The binder, a nanobody, covers a patch of its target where several loops meet the exposed faces of nearby helices. The patch is mixed: flexible glycines, a few greasy side chains, and charged residues of both signs. The target is a bacterial macro domain-containing protein, a family best known for binding ADP-ribose. Nothing here is measured at the bench: the structures are computed, and each effect is called from how favorably a structure prediction model rates the interface.

Target sequence: MSENEVITSRLHAVQVEVALVLGDLTVEVVDAIVNAANNHLAHGGGVAGAICRRGGPSIQRESYTRAPVPVGEATWTSAGDLNAKYVIHAVGPRWGEGDEDEKLANAVQSSLDIANRPDLEIKTVSMPAISTGIFGFPLKRAAEVILSAIHDWLNSHPDTQLKIIRLCLFDRQTLNTFDSLLDDCFGD
Starting nanobody sequence: QVQLVESGGGLVQAGGSLRLSCAASGSISGIDEMGWYRQAPGKERELVAAIEIGNGFTYYADSVKGRFTISRDNAKNTVYLQMNSLKPEDTAVYYCAASDGYKQLLYWGQGTQVTVSS

Computed backbone of the complex, before any changes:
Amino acid sequence: MSENEVITSRLHAVQVEVALVLGDLTVEVVDAIVNAANNHLAHGGGVAGAICRRGGPSIQRESYTRAPVPVGEATWTSAGDLNAKYVIHAVGPRWGEGDEDEKLANAVQSSLDIANRPDLEIKTVSMPAISTGIFGFPLKRAAEVILSAIHDWLNSHPDTQLKIIRLCLFDRQTLNTFDSLLDDCFGD
Amino acid sequence: QVQLVESGGGLVQAGGSLRLSCAASGSISGIDEMGWYRQAPGKERELVAAIEIGNGFTYYADSVKGRFTISRDNAKNTVYLQMNSLKPEDTAVYYCAASDGYKQLLYWGQGTQVTVSS
Repeated sequence: MSENEVITSRLHAVQVEVALVLGDLTVEVVDAIVNAANNHLAHGGGVAGAICRRGGPSIQRESYTRAPVPVGEATWTSAGDLNAKYVIHAVGPRWGEGDEDEKLANAVQSSLDIANRPDLEIKTVSMPAISTGIFGFPLKRAAEVILSAIHDWLNSHPDTQLKIIRLCLFDRQTLNTFDSLLDDCFGD
Repeated sequence: QVQLVESGGGLVQAGGSLRLSCAASGSISGIDEMGWYRQAPGKERELVAAIEIGNGFTYYADSVKGRFTISRDNAKNTVYLQMNSLKPEDTAVYYCAASDGYKQLLYWGQGTQVTVSS
């Protein structure tokens, strides 16, 4: 059974909840799950591999029809056997390639642009800490960029249909890092 | 608990070759990607090459494309970095990294020194 737990949440001024969730992204019950993808959409490892293992082979097959996707951009596929309607494949940077903060912010915001499409009818989205696995983005810096990108995106989309943006983080250390920065970005 | 042990570093003349090895042990069932970082003095650590265990997809930093090859031996839970046409600019401590992608955890080895003399 899903054991995912909301640890902390804040309500942004545009009435969208931003929640920090301790748990497994692949068992989230949301309209869309965001994948931490590479630009070839080859989902063999990391969170991408876990998504395909849980969701089944259709996710990888559909992804190949949409590849390549540039760093900083996103696309979407069906979600197979996941408890979501869609997977949004966001392509974050690898640490060391240059312009990593901008590229990571763009990947976050590109995924929210897709989630905000009226025709997809997405109200709830769950996102991992993009680029912090083998891509090597330093965790605290990634958390700053991701949270700021979400905050800025919400400010520029006051009419968004989104209700909840979940940051689903598997381990306590990662969650504590995001939690320590949450009030800086979303403080009352 | 995942432990990564690097070997194969050393001193080599420019134009030469080295092969790095990284053996993974411990609770490795969740490891689905491995790679190599390097850190030169005064510089930030950078990703050099990576390989996805399940599908064999590889990544190379632009600075090493065509000269370095990452590979794996699944039976030994070991990844290799074949480094050819080495340049003084490749001098760094090379770290093995392994990702448990399910948990978004990254494990590090202790590092091995590679020194390329002119």

Residues are numbered straight along each chain. In the starting model, the nanobody's CDR1 residue D32 pairs with target R53 and bonds to the backbone of target G46. In CDR2, E52 bonds to N38 and to the backbone of G44, while F57 rests on H40 and A42. CDR3 supplies much of the rest: Y102 lies on A50, Q104 on V47, K103 on F170, L105 on D171, and L106 on G133 and I134. Each variant below is compared with the parent sequence, meaning the best design so far.

### Variant 1: N55D

N55 sits in CDR2 and makes only light contact with target A42, H43 and G44. The edit N55D swaps its neutral amide for a negatively charged acid of similar size. Does the charge matter here?

Prediction: the edit is harmless, with no real change in predicted affinity. D55 now bonds to the backbone of G44, but this extra bond apparently adds little overall. The parent sequence stays as it is.

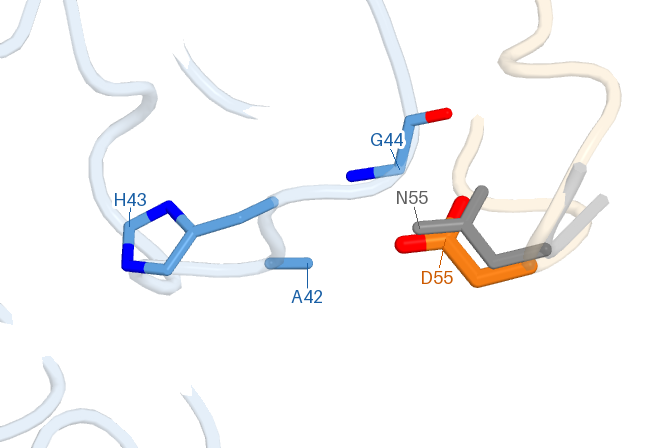
The edit N55D beside target residues A42, H43 and G44, with the old side chain gray, the new one orange and the target blue. Dashes in these pictures mark polar contacts in a single prediction; a bond that most other predictions lack is treated as absent in the text.

### Variant 2: N55R with L106I

Two edits arrive together. N55R puts a long, positive side chain at the lightly touching CDR2 position. L106I reshapes a greasy CDR3 side chain that lies against target G133 and I134. How does the pair fare?

Prediction: the variant comes out behind. The model doesn't settle on a trustworthy placement, so new contacts can't be read, and the loss can't be assigned to either edit. The parent sequence is kept.

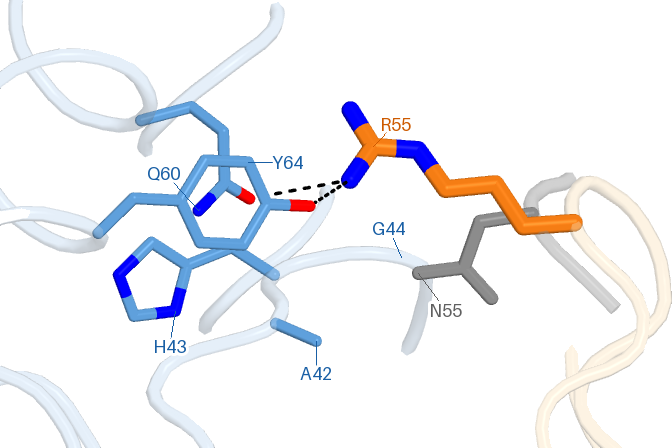
The edit N55R near target residues A42, H43, G44, Q60 and Y64.

### Variant 3: A97F

A97, near the start of CDR3, is small and just grazes target I134. A97F replaces it with a large aromatic ring. What does the added bulk do?

Prediction: the edit is strongly harmful, and predicted affinity decreases by a wide margin. No reliable pose emerges. A likely reason is size: the ring may need more room than alanine's place offers. The parent sequence is unchanged.

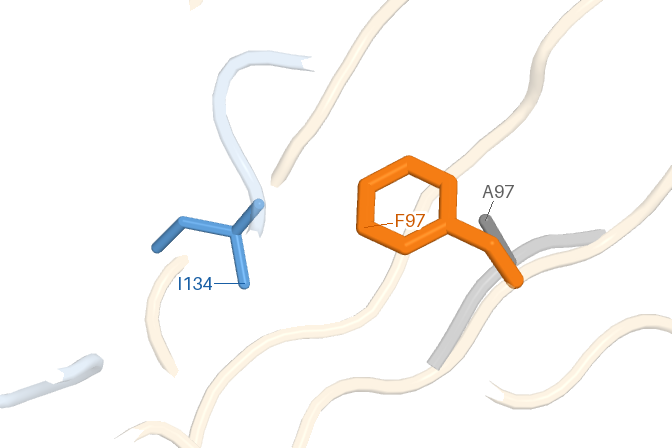
The edit A97F near target residue I134.

### Variant 4: S99G

S99, in CDR3, rests against target I134. S99G removes its side chain altogether. What follows when that contact goes?

Prediction: the edit is predicted to improve binding. G99 has no steady contact with the target, yet the backbone of G54 in CDR2 now bonds to the backbone of target G44. Perhaps a small polar group beside a greasy isoleucine is worth little, though the contacts don't fully explain the gain. S99G is carried forward into the parent sequence.

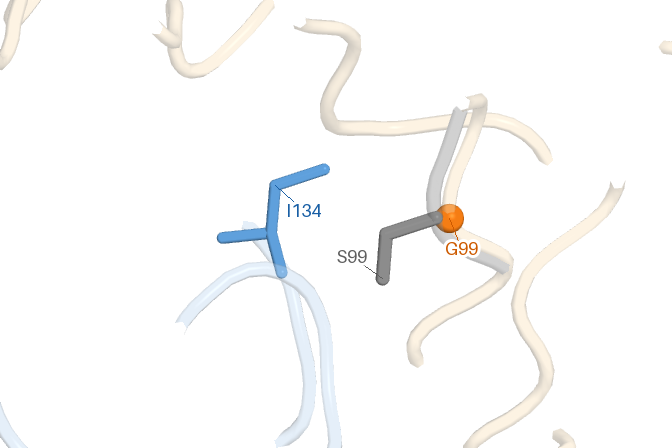
The edit S99G beside target residue I134.

### Variant 5: I53L with Y102L

In the new parent sequence, I53 in CDR2 lightly touches target G44, and Y102 in CDR3 lies against D24. I53L changes only the shape of a greasy side chain; Y102L trades an aromatic ring with a hydroxyl for a smaller, fully greasy group. Do the two leucines suit this surface?

Prediction: the variant comes out ahead. L53 touches G44 as lightly as before, whereas L102 reaches D24, A50 and F170, and E52 also settles against G45. The wider greasy contact of L102 may help, but the edits aren't tested apart, so the credit stays shared. Both join the parent sequence.

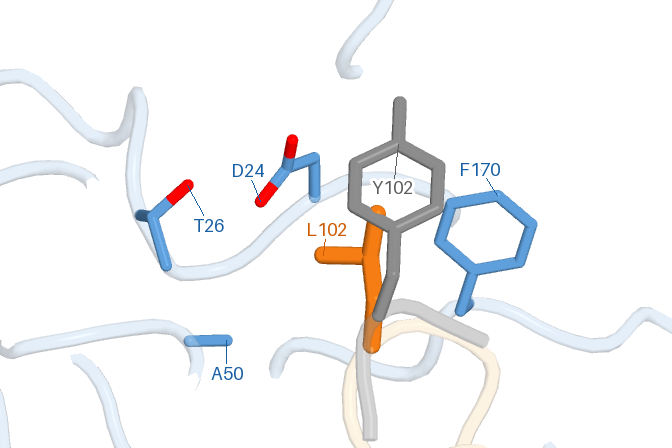
The edit Y102L among target residues D24, T26, A50 and F170.

### Variant 6: G54V with Q104G

G54, in CDR2, bonds backbone to backbone with target G44. Q104, in CDR3, lies on V47 and its side chain bonds to the backbone of A129. G54V adds a branched side chain, while Q104G strips one away. What becomes of the interface?

Prediction: the pair is predicted to impair binding severely. There is no dependable pose to inspect. Losing the glutamine's contacts could contribute, as could bulk at the glycine, but the two effects can't be separated. Neither edit is kept.

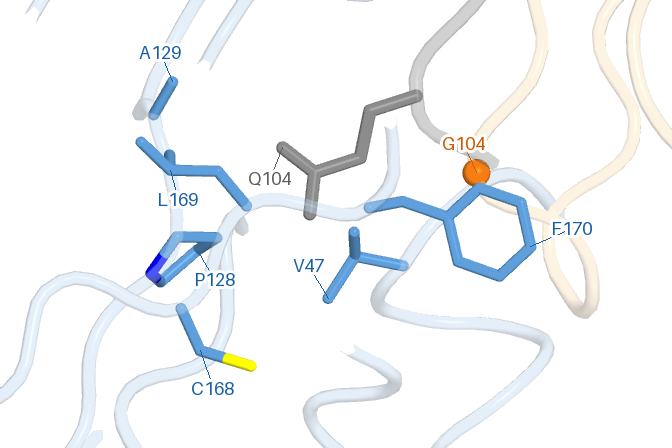
The edit Q104G near target residues V47, P128, A129, C168, L169 and F170.

### Variant 7: G101F

G101, in CDR3, makes slight contact with target G46 and V47. G101F installs a bulky aromatic ring next to that greasy valine. Is the ring welcome?

Prediction: binding is predicted to diminish greatly. The model offers no placement firm enough to interpret. The likeliest reason is again bulk, since glycine has no side chain and phenylalanine has a large one. The parent sequence holds.

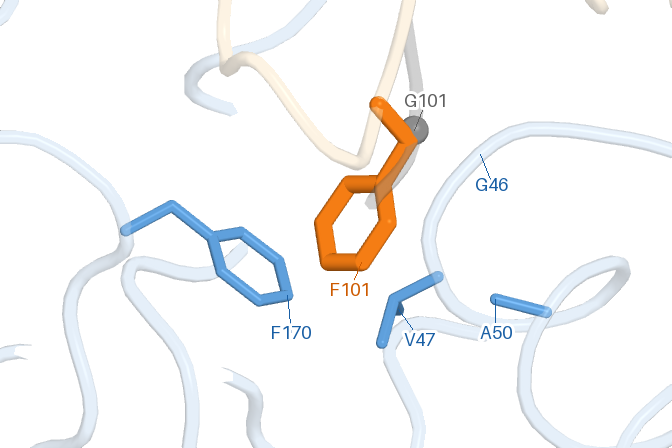
The edit G101F near target residues G46, V47, A50 and F170.

### Variant 8: D32S

D32, in CDR1, does three things: it lies on target G45, bonds to the backbone of G46, and forms a salt bridge with R53. D32S keeps a small polar side chain but removes the negative charge. How much rests on that charge?

Prediction: predicted affinity decreases. S32 retains the contact with G45 and the bond to the backbone of G46, and Q104 gains contact with A129, but the salt bridge with R53 is gone. Its loss is the probable reason. D32 remains in the parent sequence.

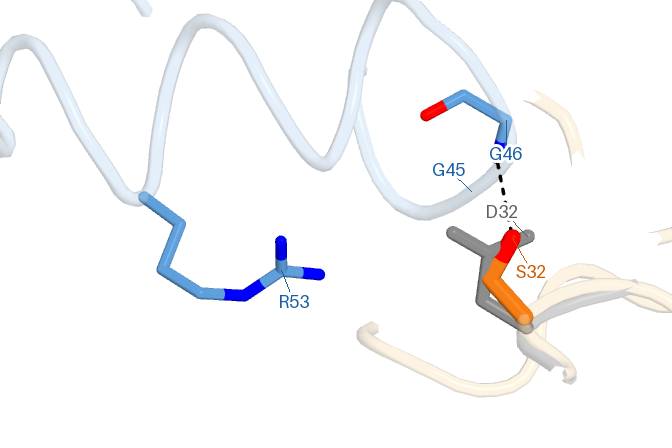
The edit D32S facing target residues G45, G46 and R53.

### Variant 9: D32Q with K103M

D32 is edited again, this time to a longer, neutral amide. Alongside it, K103M replaces a positive CDR3 side chain, which lies on target F170, with an uncharged, greasy one. Can this pair hold the site?

Prediction: the variant is far behind the parent sequence. Its pose is too uncertain to yield contacts. Glutamine can't form a salt bridge with R53, which may account for part of the drop, but the share due to K103M is unknown. Both edits are set aside.

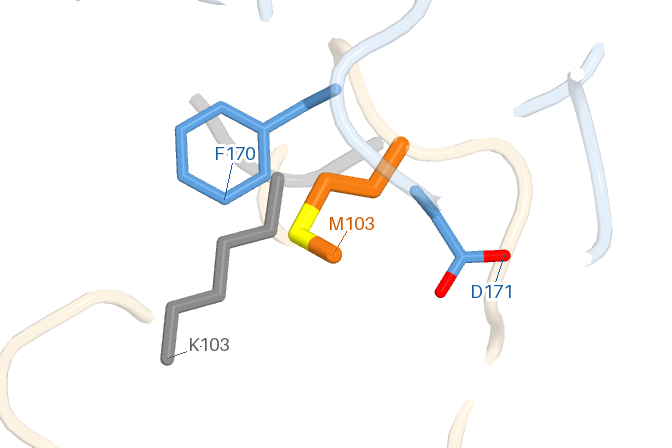
The edit K103M near target residues F170 and D171, with the variant laid onto the earlier design's pose.

### Variant 10: N55Y

In the current parent sequence, N55 lies against target G44. N55Y extends it into a large aromatic side chain with a hydroxyl at its end. Does a longer reach pay off?

Prediction: the edit is predicted to be harmful. Y55 does spread over H43, G44 and Q60. Meanwhile, E52 loses its bond to N38 and its packing on G45, gaining only a bond to the backbone of G45. The larger side chain may disturb its neighbor's polar contacts. N55 stays.

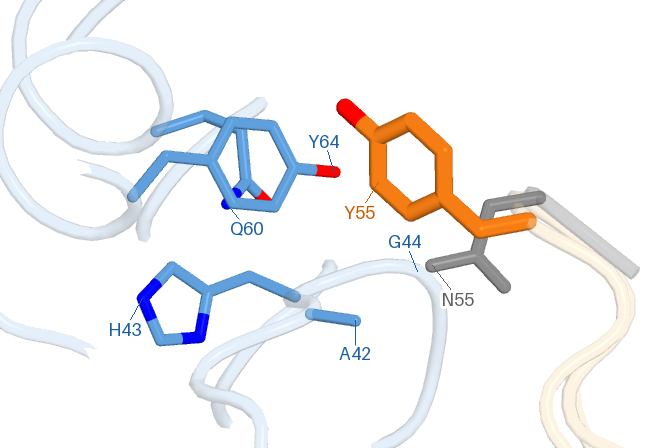
The edit N55Y among target residues A42, H43, G44, Q60 and Y64.

### Variant 11: D100E

D100, in CDR3, has no steady contact with the target. D100E keeps the negative charge and lengthens the side chain slightly. Can such a change register at all?

Prediction: yes, the edit is predicted to boost binding. E100 still has no steady contact of its own. Nearby, L102 now also rests on T26 and V47, and the backbone of Q104 bonds to D171, while E52 gives up its packing on G45. The effect may be an indirect shift in CDR3, but the contacts don't show how it arises. E100 enters the parent sequence.

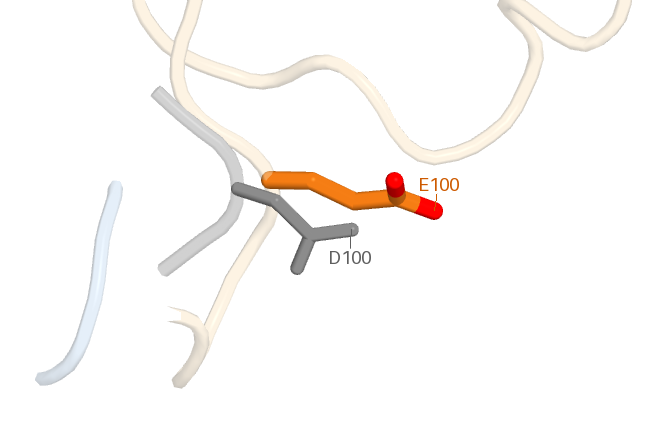
The edit D100E, with no target residue close enough to be drawn.

### Variant 12: F57Y

F57, in CDR2, lies across target N38, H40 and A42. F57Y keeps the aromatic ring and adds a hydroxyl. Does the polar addition count?

Prediction: predicted affinity is essentially unchanged. Y57 keeps all the packing and adds a bond to H40. The preserved ring probably matters more than the extra bond. The parent sequence keeps F57.

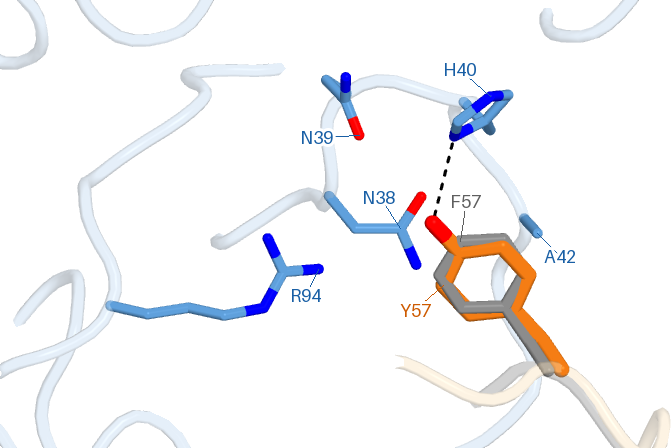
The edit F57Y near target residues N38, N39, H40, A42 and R94.

### Variant 13: L105P

L105, in CDR3, packs on target D171 and Q173, and its backbone bonds to D171. L105P introduces a rigid, ring-closed residue. Will the loop tolerate it?

Prediction: the edit is predicted to impair binding badly. No credible pose is available. Proline's rigidity may upset the backbone where it meets D171. L105 is retained.

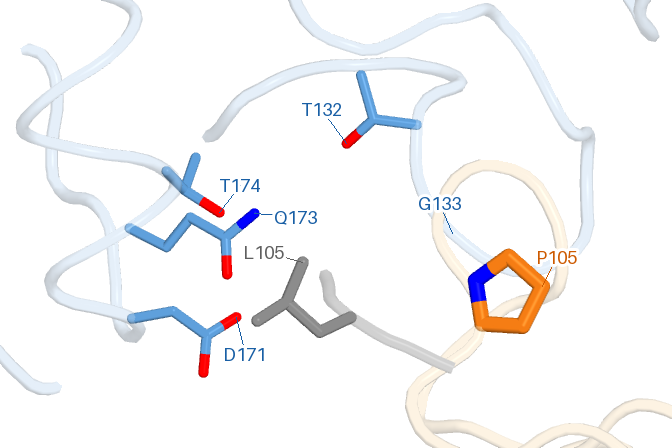
The edit L105P near target residues T132, G133, D171, Q173 and T174, with the variant laid onto the earlier design's pose.

### Variant 14: N55D, revisited

The first edit returns on a parent sequence that has since changed. N55 now packs on target G44. Does the acid behave differently in this setting?

Prediction: it is harmless once more, neither ahead nor behind to any meaningful degree. D55 keeps the packing and adds a bond to the backbone of G44, which again seems to bring little net benefit. The parent sequence stands.

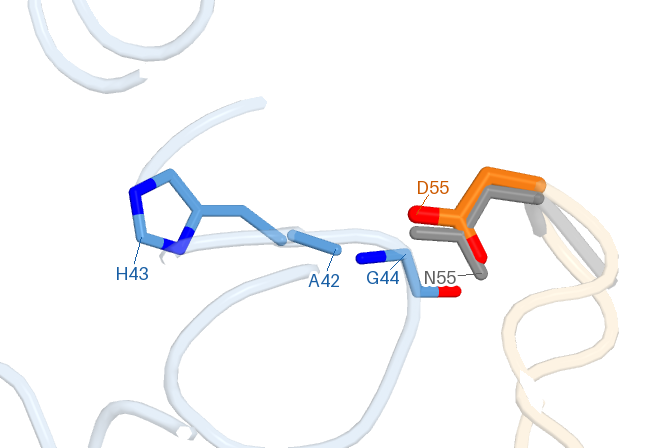
The edit N55D on the later parent sequence, beside target residues A42, H43 and G44.

### Variant 15: L106K

L106, at the end of CDR3, packs on target G133 and I134. L106K exchanges this greasy side chain for a long, positive one. What does the surface make of it?

Prediction: the variant falls behind. K106 has no steady contact with the target. Q104 and L105 move onto G133 and D62 pairs with R94, but Y37 loses G136, L102 loses T26, and the Q104 backbone loses its bond to D171. A charged group is probably a poor substitute for leucine beside I134. L106 is kept.

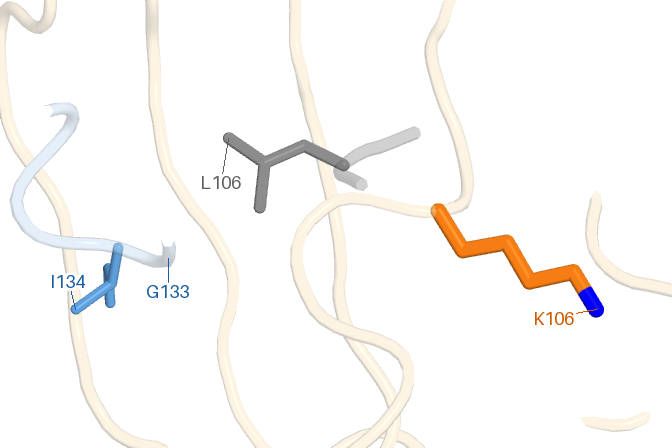
The edit L106K near target residues G133 and I134.

### What this target wants

The best design overall is the parent sequence that emerges from D100E. It carries I53L, S99G, D100E and Y102L, and is predicted to bind far better than the start.

Final nanobody sequence: QVQLVESGGGLVQAGGSLRLSCAASGSISGIDEMGWYRQAPGKERELVAAIELGNGFTYYADSVKGRFTISRDNAKNTVYLQMNSLKPEDTAVYYCAAGEGLKQLLYWGQGTQVTVSS

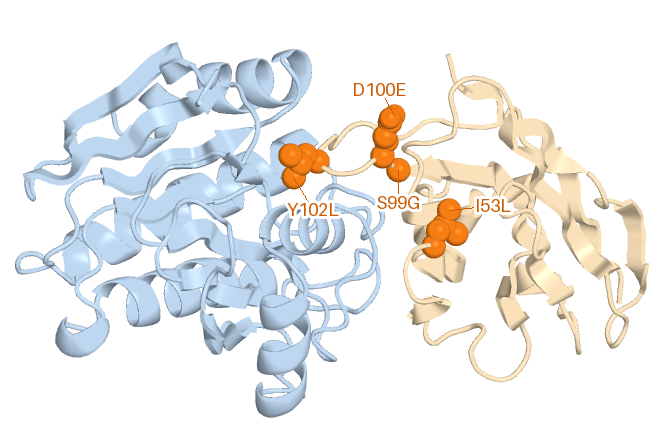
The whole final complex, with the target pale blue, the binder pale orange and the side chains that differ from the start shown as orange spheres.

The predictions favor a negative charge at position 32, facing R53, and a greasy leucine at 106, against G133 and I134. Leucine at 102 suits the surface around D24, T26, V47, A50 and F170, although its benefit was never separated from that of I53L. Position 57 wants an aromatic ring, with or without a hydroxyl. Position 55 accepts a small polar or acidic side chain but not tyrosine; arginine is doubtful, having been tried only alongside L106I.

Within CDR3, the predictions favor glycine over serine at 99, glutamate over aspartate at 100, and leucine over proline at 105. They warn against phenylalanine at 97 and 101. Keeping G54, K103 and Q104 is the cautious choice, since edits there failed only in combination with others.